# Fitting a helical minibinder to the loops of a MobA-like domain

A surface made largely of loops, where charged side chains sit among aromatic rings and exposed backbone, poses a mixed chemical problem: a binder has to cover the nonpolar parts without stranding polar groups away from water. The target here, a MobA-like NTP transferase domain-containing protein from Marinitoga, presented such a site to a helical minibinder of 89 residues.

Target sequence: MKILGVILAAGLSTRFKDNKLLFEYNGKALLQWTIDLLNKFDIDKLMIVNEKWKSIKKNFDYNNFKIIENPDYKNGISSSVKEAIKFALKYDYESMLIFLGDMPLIPKTVVTTILNSTSEKPIIAPYYKDKKGFPTLIKKPLFYDILNIHGDSGVKQIIKNNPEFVEKINVDYPEVTVDFDYKLEV

Starting binder sequence: MEELEKVENFIFQAFTLLITYVLAQGGDYEGVRKFLRKHPKLREIFKRMVEVVDRFDRGEITLEEALRLAEKDLEEWRRLFEEVVRRLQ

Here is the predicted structure of the unmutated complex.
């Protein structure tokens, strides 16, 4: 199966600027953790960014990645997923493995388990205590359906309406559900 | 802008200590909120650090004053956080 690894790095996470991906965790920028994780796997790699990428790219080692700017990123994450789908269809990928750029602690073993899955279901995702996490594998049969959904929910809408489409991989890693966002209601 | 990021980096460091500890205990975002509720002195420092960022972003304090306040708060955070974690072991 020809798999495209995709990092979604175009979105605004809070009222703070998109530079959150430059914030360091253990001496390495948040986005670089996800880049380095995906680089452990021999699959083609794509990153979806916004217009600020040109000003921040020098801070990252991304040589193995194709880069696509999403001009519509303010419309939400589904617009970035659609840009990745367009690339995947153009170059004949059979599936996409979707990562978020602000989730630095995804275990390699979770990624390996998803990549080795033999499930025929069109979505494969890790779950921690009934919460869906990342990375999420989405197969080509759903690409056109996702492209045709208007509005802000895309993949979430498909899962809500068709829970049987998802192969749930139960993992004992809360990290699959946690992005790094310090804006908390406390 | 680069100046706001410098101020934000202090609270981000405090958050990083917190979230990595909570994740190591098998928690999630709700675990983070529960931890802060159980430790009101830590919660108050964290809220103060957020307020420093907001005050700078609103133009109420200078960069120099914001960095001074944020550095002081992070030092207090690190000391108290380490003490709390040590007692929970």
């Amino acid at each position: 199966m020809k798999i495209l690894g995709v990092i979604l790095a175009a979105g605004l996470s809070t009222r703070f600027k998109d530079n959150k991906l430059l914030f360091e965790y253990n001496g390495k920028a948040l986005l670089q953790w996800t880049i380095d994780l995906l680089n452990k796997f021999d699959i083609d790699k794509l990153m979806i960014v916004n217009e600020k990428w040109k000003s921040i790219k020098k801070n990252f080692d991304y040589n193995n990645f194709k880069i696509i700017e999403n001009p519509d990123y303010k419309n939400g994450i589904s617009s970035s997923v659609k840009e990745a789908i367009k690339f995947a269809l153009k170059y004949d990928y059979e599936s996409m493995l979707i990562f978020l750029g602000d989730m630095p602690l995804i275990p390699k073993t979770v990624v390996t388990t998803i990549l080795n899955s033999t499930s025929e279901k069109p979505i494969i995702a890790p779950y921690y205590k009934d919460k869906k996490g990342f990375p999420t594998l989405i197969k080509k049969p759903l690409f056109y359906d996702i492209l045709n959904i208007h509005g802000d929910s895309g993949v979430k809408q498909i899962i809500k309406n068709n829970p049987e489409f998802v192969e749930k991989i139960n993992v004992d890693y809360p990290e699959v559900t946690v992005d790094f966002d310090y804006k908390l209601e406390v | 802008m680069e100046e706001l990021e410098k101020v934000e980096n202090f609270i981000f460091q405090a958050f990083t200590l917190l979230i990595t500890y909570v994740l190591a205990q098998g928690g999630d975002y709700e675990g983070v909120r529960k931890f802060l509720r159980k430790h009101p002195k830590l919660r108050e420092i964290f809220k103060r650090m957020v307020e420093v960022v907001d005050r700078f972003d609103r133009g109420e304090i200078t960069l120099e004053e914001a960095l001074r306040l944020a550095e002081k708060d992070l030092e207090e955070w690190r000391r108290l956080f380490e003490e709390v974690v040590r007692r929970l072991q």

Every structure and outcome below came from computational prediction, and none was measured in an experiment. Each trial changed the parent, meaning the best design up to that point, and was compared with it.

## Helix 1, the adjoining loop and helix 3

In trial 1, the likely effect of Glu8Asp together with Asp28His was weaker predicted binding. The first change shortened an acidic side chain on binder helix 1, and the second removed a negative charge from the following loop. Neither the starting design nor the variant could be placed reliably on the target, so contacts offered no explanation, and neither change could be blamed alone.

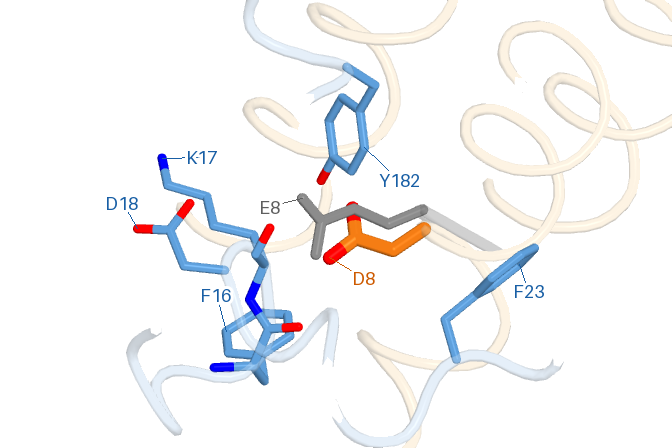
Glu8Asp is shown with target Lys17, Asp18, Phe23 and Tyr182, the old side chain in gray, the new one in orange and target residues in blue. Here and below, any dashes link polar atoms that lie close in one sampled model; only those that persist from model to model count as bonds in the text.

Following Glu8Tyr in trial 2, the target was predicted to be bound less well than by the parent. An aromatic ring replaced the flexible acid, and the binder's placement remained uncertain. Both variants at this position were consistent with a preference for glutamate, which was kept.

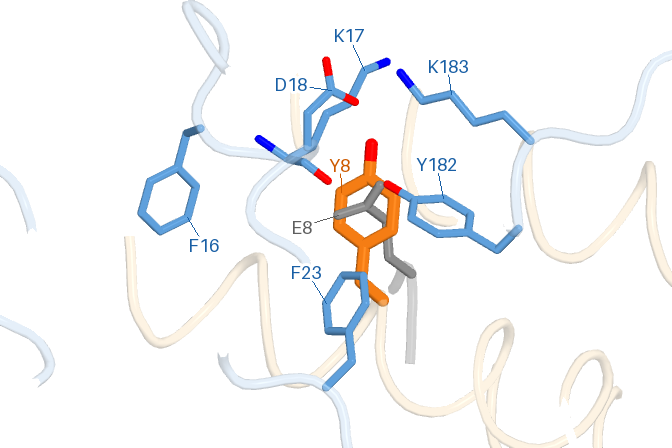
Glu8Tyr is shown with target Asp18, Phe23, Tyr182 and Lys183.

Trial 3 assessed Gly26Leu, and its computed binding was weaker than the parent's. No dependable contacts were available for either residue. Glycine can adopt backbone angles that are costly for leucine, so the change may have strained the loop between helices 1 and 2.

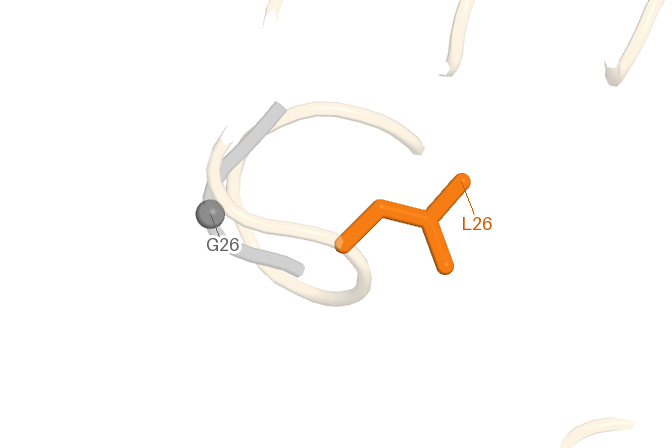
Gly26Leu is shown with the old binder laid onto the new pose and no target residue near enough to draw.

Under Phe46Leu, in trial 4, the modelled interaction with the target was disfavoured. This helix 3 position stayed hydrophobic but lost its ring and some bulk. That may have loosened packing, although the complex was too uncertain to show where.

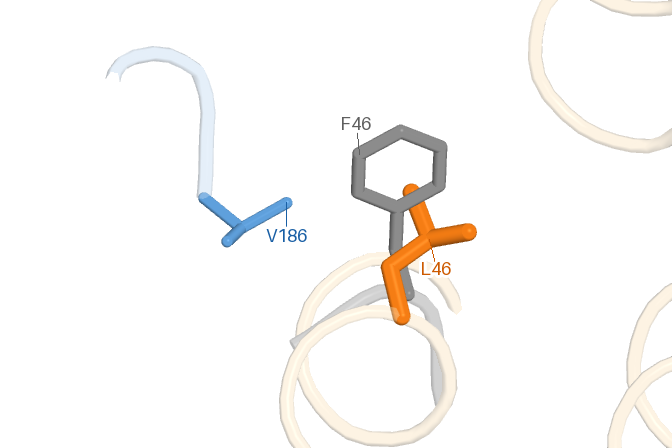
Phe46Leu is shown with target Val186, the old binder laid onto the new pose.

The thing to know about Phe12Pro, in trial 5, was that it weakened the predicted interaction. Again there was no trustworthy arrangement to inspect. Proline lacks the backbone NH that a helix uses for hydrogen bonding, so it plausibly distorted helix 1 as well as removing an aromatic surface.

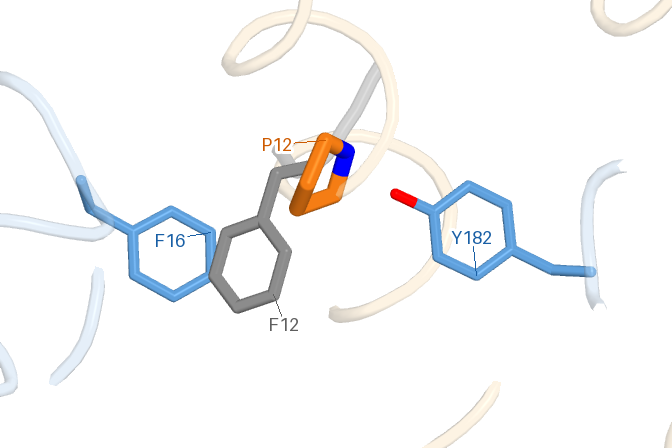
Phe12Pro is shown with target Phe16 and Tyr182, the old binder laid onto the new pose.

In trial 6, the expected effect of Thr20Tyr was that binding became weaker. A small side chain late in helix 1 gave way to a much larger one. Crowding was a possible cause, but no reliable contacts supported that reading.

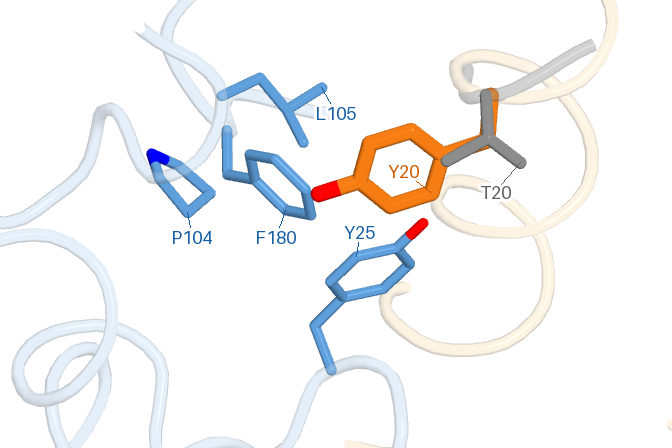
Thr20Tyr is shown with target Tyr25, Pro104, Leu105 and Phe180.

Following Leu4Phe in trial 7, the target was predicted to be bound about as well as by the parent. A larger hydrophobic residue near the start of helix 1 left the binder's position unresolved. The starting design remained the parent.

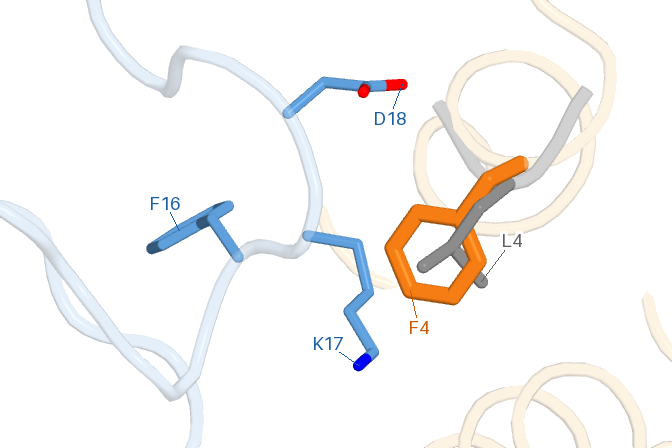
Leu4Phe is shown with target Phe16, Lys17 and Asp18.

## The target loop from Val178 to Leu184

Trial 8 assessed Tyr29Lys, whose predicted binding was stronger than the parent's. Where the tyrosine design had no settled placement, this variant took up a well-defined one. Lys29, on binder helix 2, formed a salt bridge with target Asp179 and a hydrogen bond to the backbone of target Asp181. A flexible chain ending in a positive charge appeared to suit this acidic stretch better than a neutral ring. The variant became the parent.

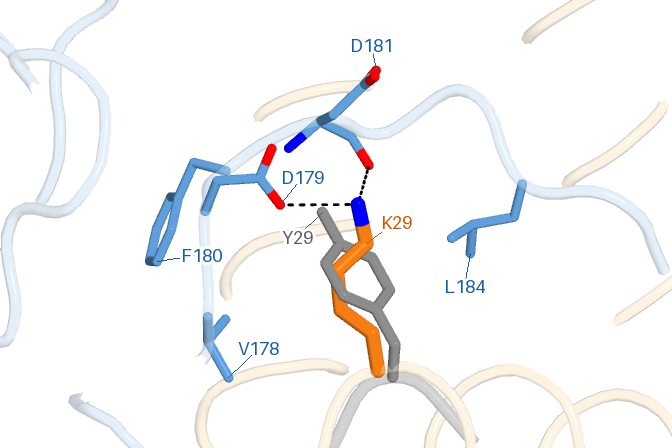
Tyr29Lys is shown with target Val178, Asp179, Phe180, Asp181 and Leu184.

Under Phe15Met, in trial 9, the computed interaction was strongly disfavoured. In the parent, Phe15 on helix 1 lay against target Phe180, Asp181, Tyr182 and Leu184. With methionine, the binder could no longer be positioned with confidence. Hydrophobicity alone seemed insufficient here, probably because a thin, flexible chain could not replace a broad, rigid ring. Phe15 was kept.

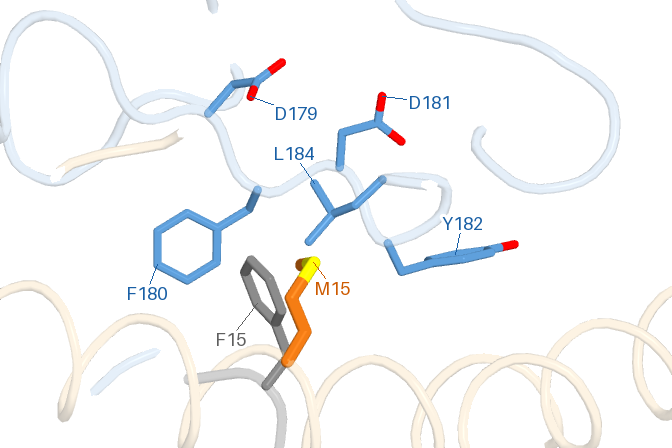
Phe15Met is shown with target Asp179, Phe180, Asp181, Tyr182 and Leu184.

The main point about Ile11Asn, in trial 10, was that it greatly weakened the predicted interaction. Binder Ile11, a helical turn from Phe15, had rested against target Tyr182, whereas the asparagine variant had no dependable placement. A polar amide is costly to remove from water and was probably a poor cover for that ring. The parent was unchanged.

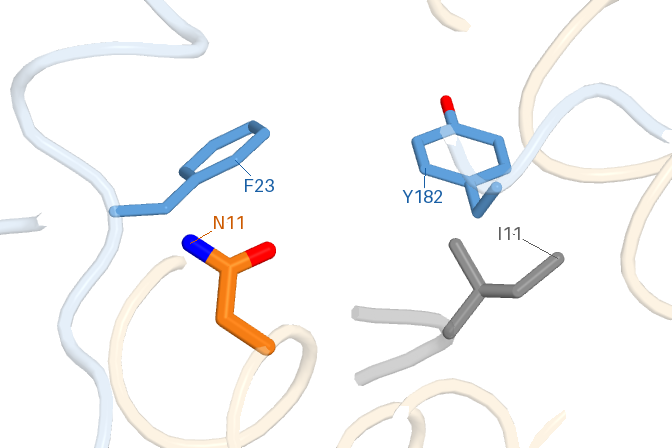
Ile11Asn is shown with target Phe23 and Tyr182, the variant laid onto the earlier design's pose.

## Acidic positions on the binder's face

In trial 11, the likely effect of Glu5Lys was that modelled binding became neither stronger nor weaker. Both side chains reached from helix 1 to target Phe23, suggesting that this contact depended little on charge. Elsewhere, binder Thr20 and Val50 gained contacts with target Tyr25 and Tyr182, respectively, while binder Phe46 lost its contact with target Leu184. The change was not carried forward.

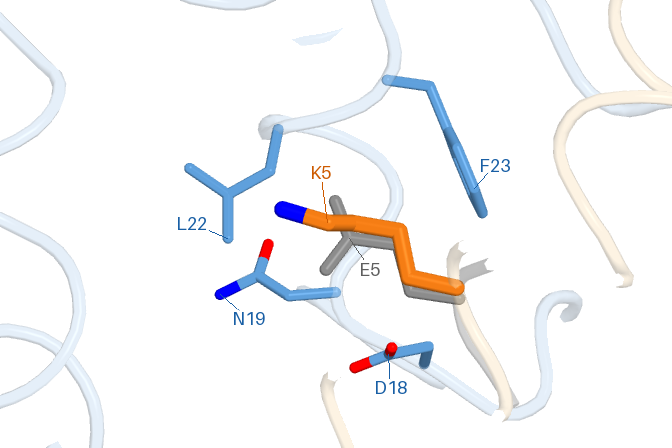
Glu5Lys is shown with target Asp18, Asn19, Leu22 and Phe23.

Following Asp54Tyr in trial 12, the target was expected to be bound about as well as by the parent. Asp54 on helix 3 had formed salt bridges with target Arg15 and Lys183, and the tyrosine instead leaned on target Phe16. Binder Asn9 and Phe12 gained packing against target aromatic residues, but binder Glu8 lost its hold on target Tyr182 and Lys29 lost its backbone hydrogen bond. The added packing may have roughly offset the lost polar contacts. Asp54 stayed.

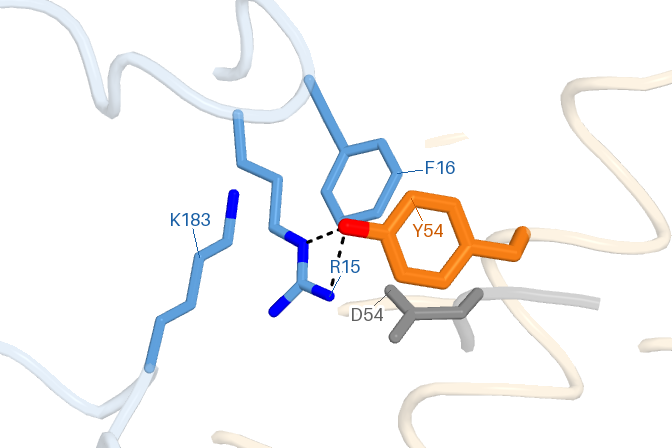
Asp54Tyr is shown with target Arg15, Phe16 and Lys183.

## Around target Tyr182 and Leu184

Trial 13 assessed Phe46Tyr, and its predicted binding was far stronger than the parent's. The ring on helix 3 still lay against target Leu184, and the tyrosine added a hydrogen bond to the backbone of target Tyr182. New packing also appeared between binder Met1 and target Phe23, binder Lys29 and target Leu184, and binder Val50 and target Tyr182.

Together with the poorer result for leucine in an earlier background, this suggested that the position favoured a ring, especially one whose hydroxyl could satisfy exposed loop backbone. The variant, carrying Lys29 and Tyr46, became the parent.

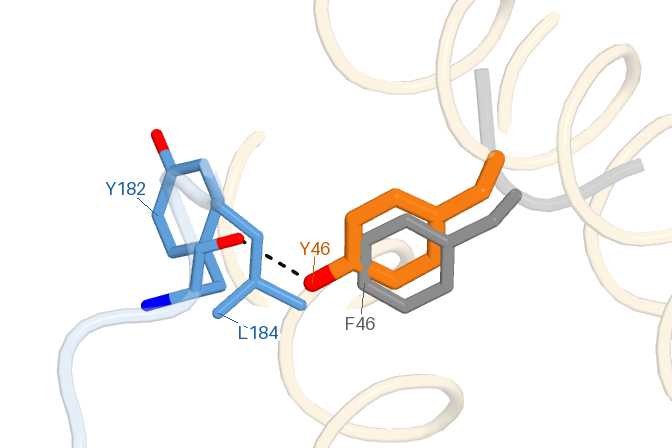
Phe46Tyr is shown with target Tyr182 and Leu184.

Under the paired changes Ile11Val and Val32Ala, in trial 14, the modelled interaction was favoured. Val11 touched target Tyr182 as isoleucine had, and Ala32 on helix 2, like the valine before it, only grazed target Leu184. The new contacts lay elsewhere on helix 1: Glu5 and Gln13 hydrogen-bonded to the backbone of target Asn19 and Glu24, respectively, and Glu8 met target Asp18.

Smaller side chains may have let the binder settle differently, with valine preserving the nonpolar character that asparagine had lacked at position 11. Neither change was tested alone, so neither could take the credit. Both passed into the new parent.

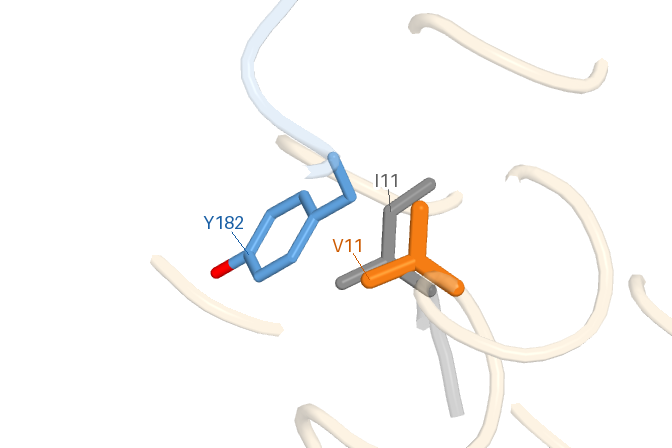
Ile11Val is shown with target Tyr182.

## Helix 1 against target Lys17 to Phe23

The thing to know about Leu4Lys, in trial 15, was that it left the predicted interaction essentially alone. Leucine's packing against target Lys17 was exchanged for a salt bridge with target Asp18, while binder Glu5 and Glu8 lost their contacts with that aspartate. As phenylalanine had also made little difference earlier, position 4 appeared tolerant. Leu4 was retained.

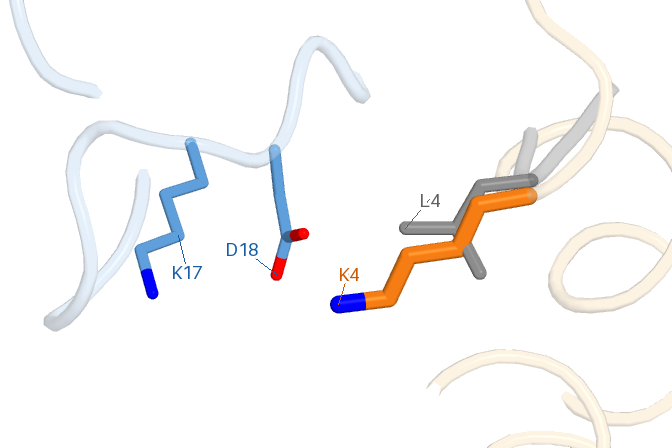
Leu4Lys is shown with target Lys17 and Asp18.

Following Phe12Tyr in trial 16, the target was predicted to be bound less well than by the parent. Binder Phe12 had nestled among target Phe23, Leu30 and Phe180. Tyrosine kept both aromatic neighbours, reached target Lys20 and Tyr182, and hydrogen-bonded to the backbone of Phe180, but it lost Leu30. Binder Glu5 and Glu8 also lost contact with target Phe23, and Glu8 with target Asp18. Accommodating the hydroxyl may have cost more in surrounding packing than its hydrogen bond returned, and the change was dropped.

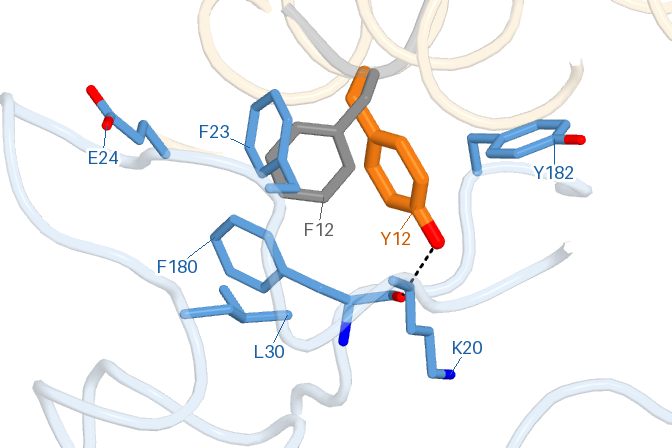
Phe12Tyr is shown with target Lys20, Phe23, Leu30, Phe180 and Tyr182.

## The interface as a whole

The best design was the variant from trial 14, carrying Ile11Val, Tyr29Lys, Val32Ala and Phe46Tyr. It ranked far above the starting design, and its interface was predicted with confidence.

Final binder sequence: MEELEKVENFVFQAFTLLITYVLAQGGDKEGARKFLRKHPKLREIYKRMVEVVDRFDRGEITLEEALRLAEKDLEEWRRLFEEVVRRLQ

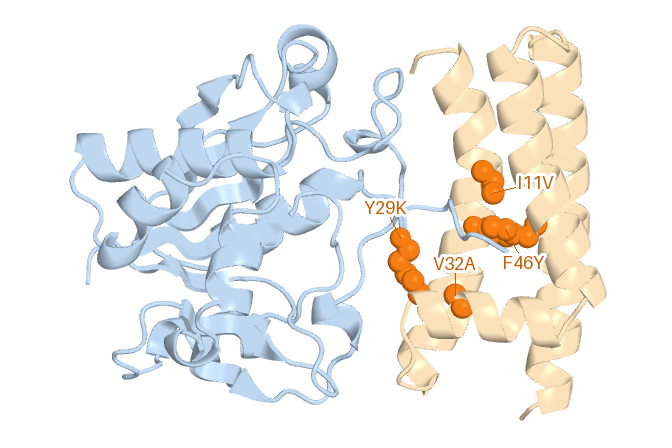
The whole final complex is shown with the target in pale blue, the binder in pale orange and the side chains that differ from the start as orange spheres.

The predictions favoured a nonpolar face on helix 1 laid across the target's aromatic residues: phenylalanine at position 15 against Phe180 and Tyr182, phenylalanine at 12 against Phe23, Leu30 and Phe180, and a branched aliphatic residue at 11 against Tyr182. Beside that face they favoured well-placed polar groups, with lysine at 29 for target Asp179 and the Asp181 backbone, and tyrosine at 46 for the Tyr182 backbone. Binder positions 4, 5 and 54 tolerated the substitutions tried, even changes of charge.

With less structural evidence, the predictions also favoured keeping binder Glu8, Thr20 and Gly26, which in the final complex met target Tyr182, Tyr25 and Tyr128, respectively. They argued against removing the ring at 15 or 46, placing a polar amide at 11, or putting proline or tyrosine at 12. An added hydrogen bond to this target's backbone went with better predicted binding where the surrounding packing survived, as at position 46, and with worse where that packing was disturbed, as at position 12.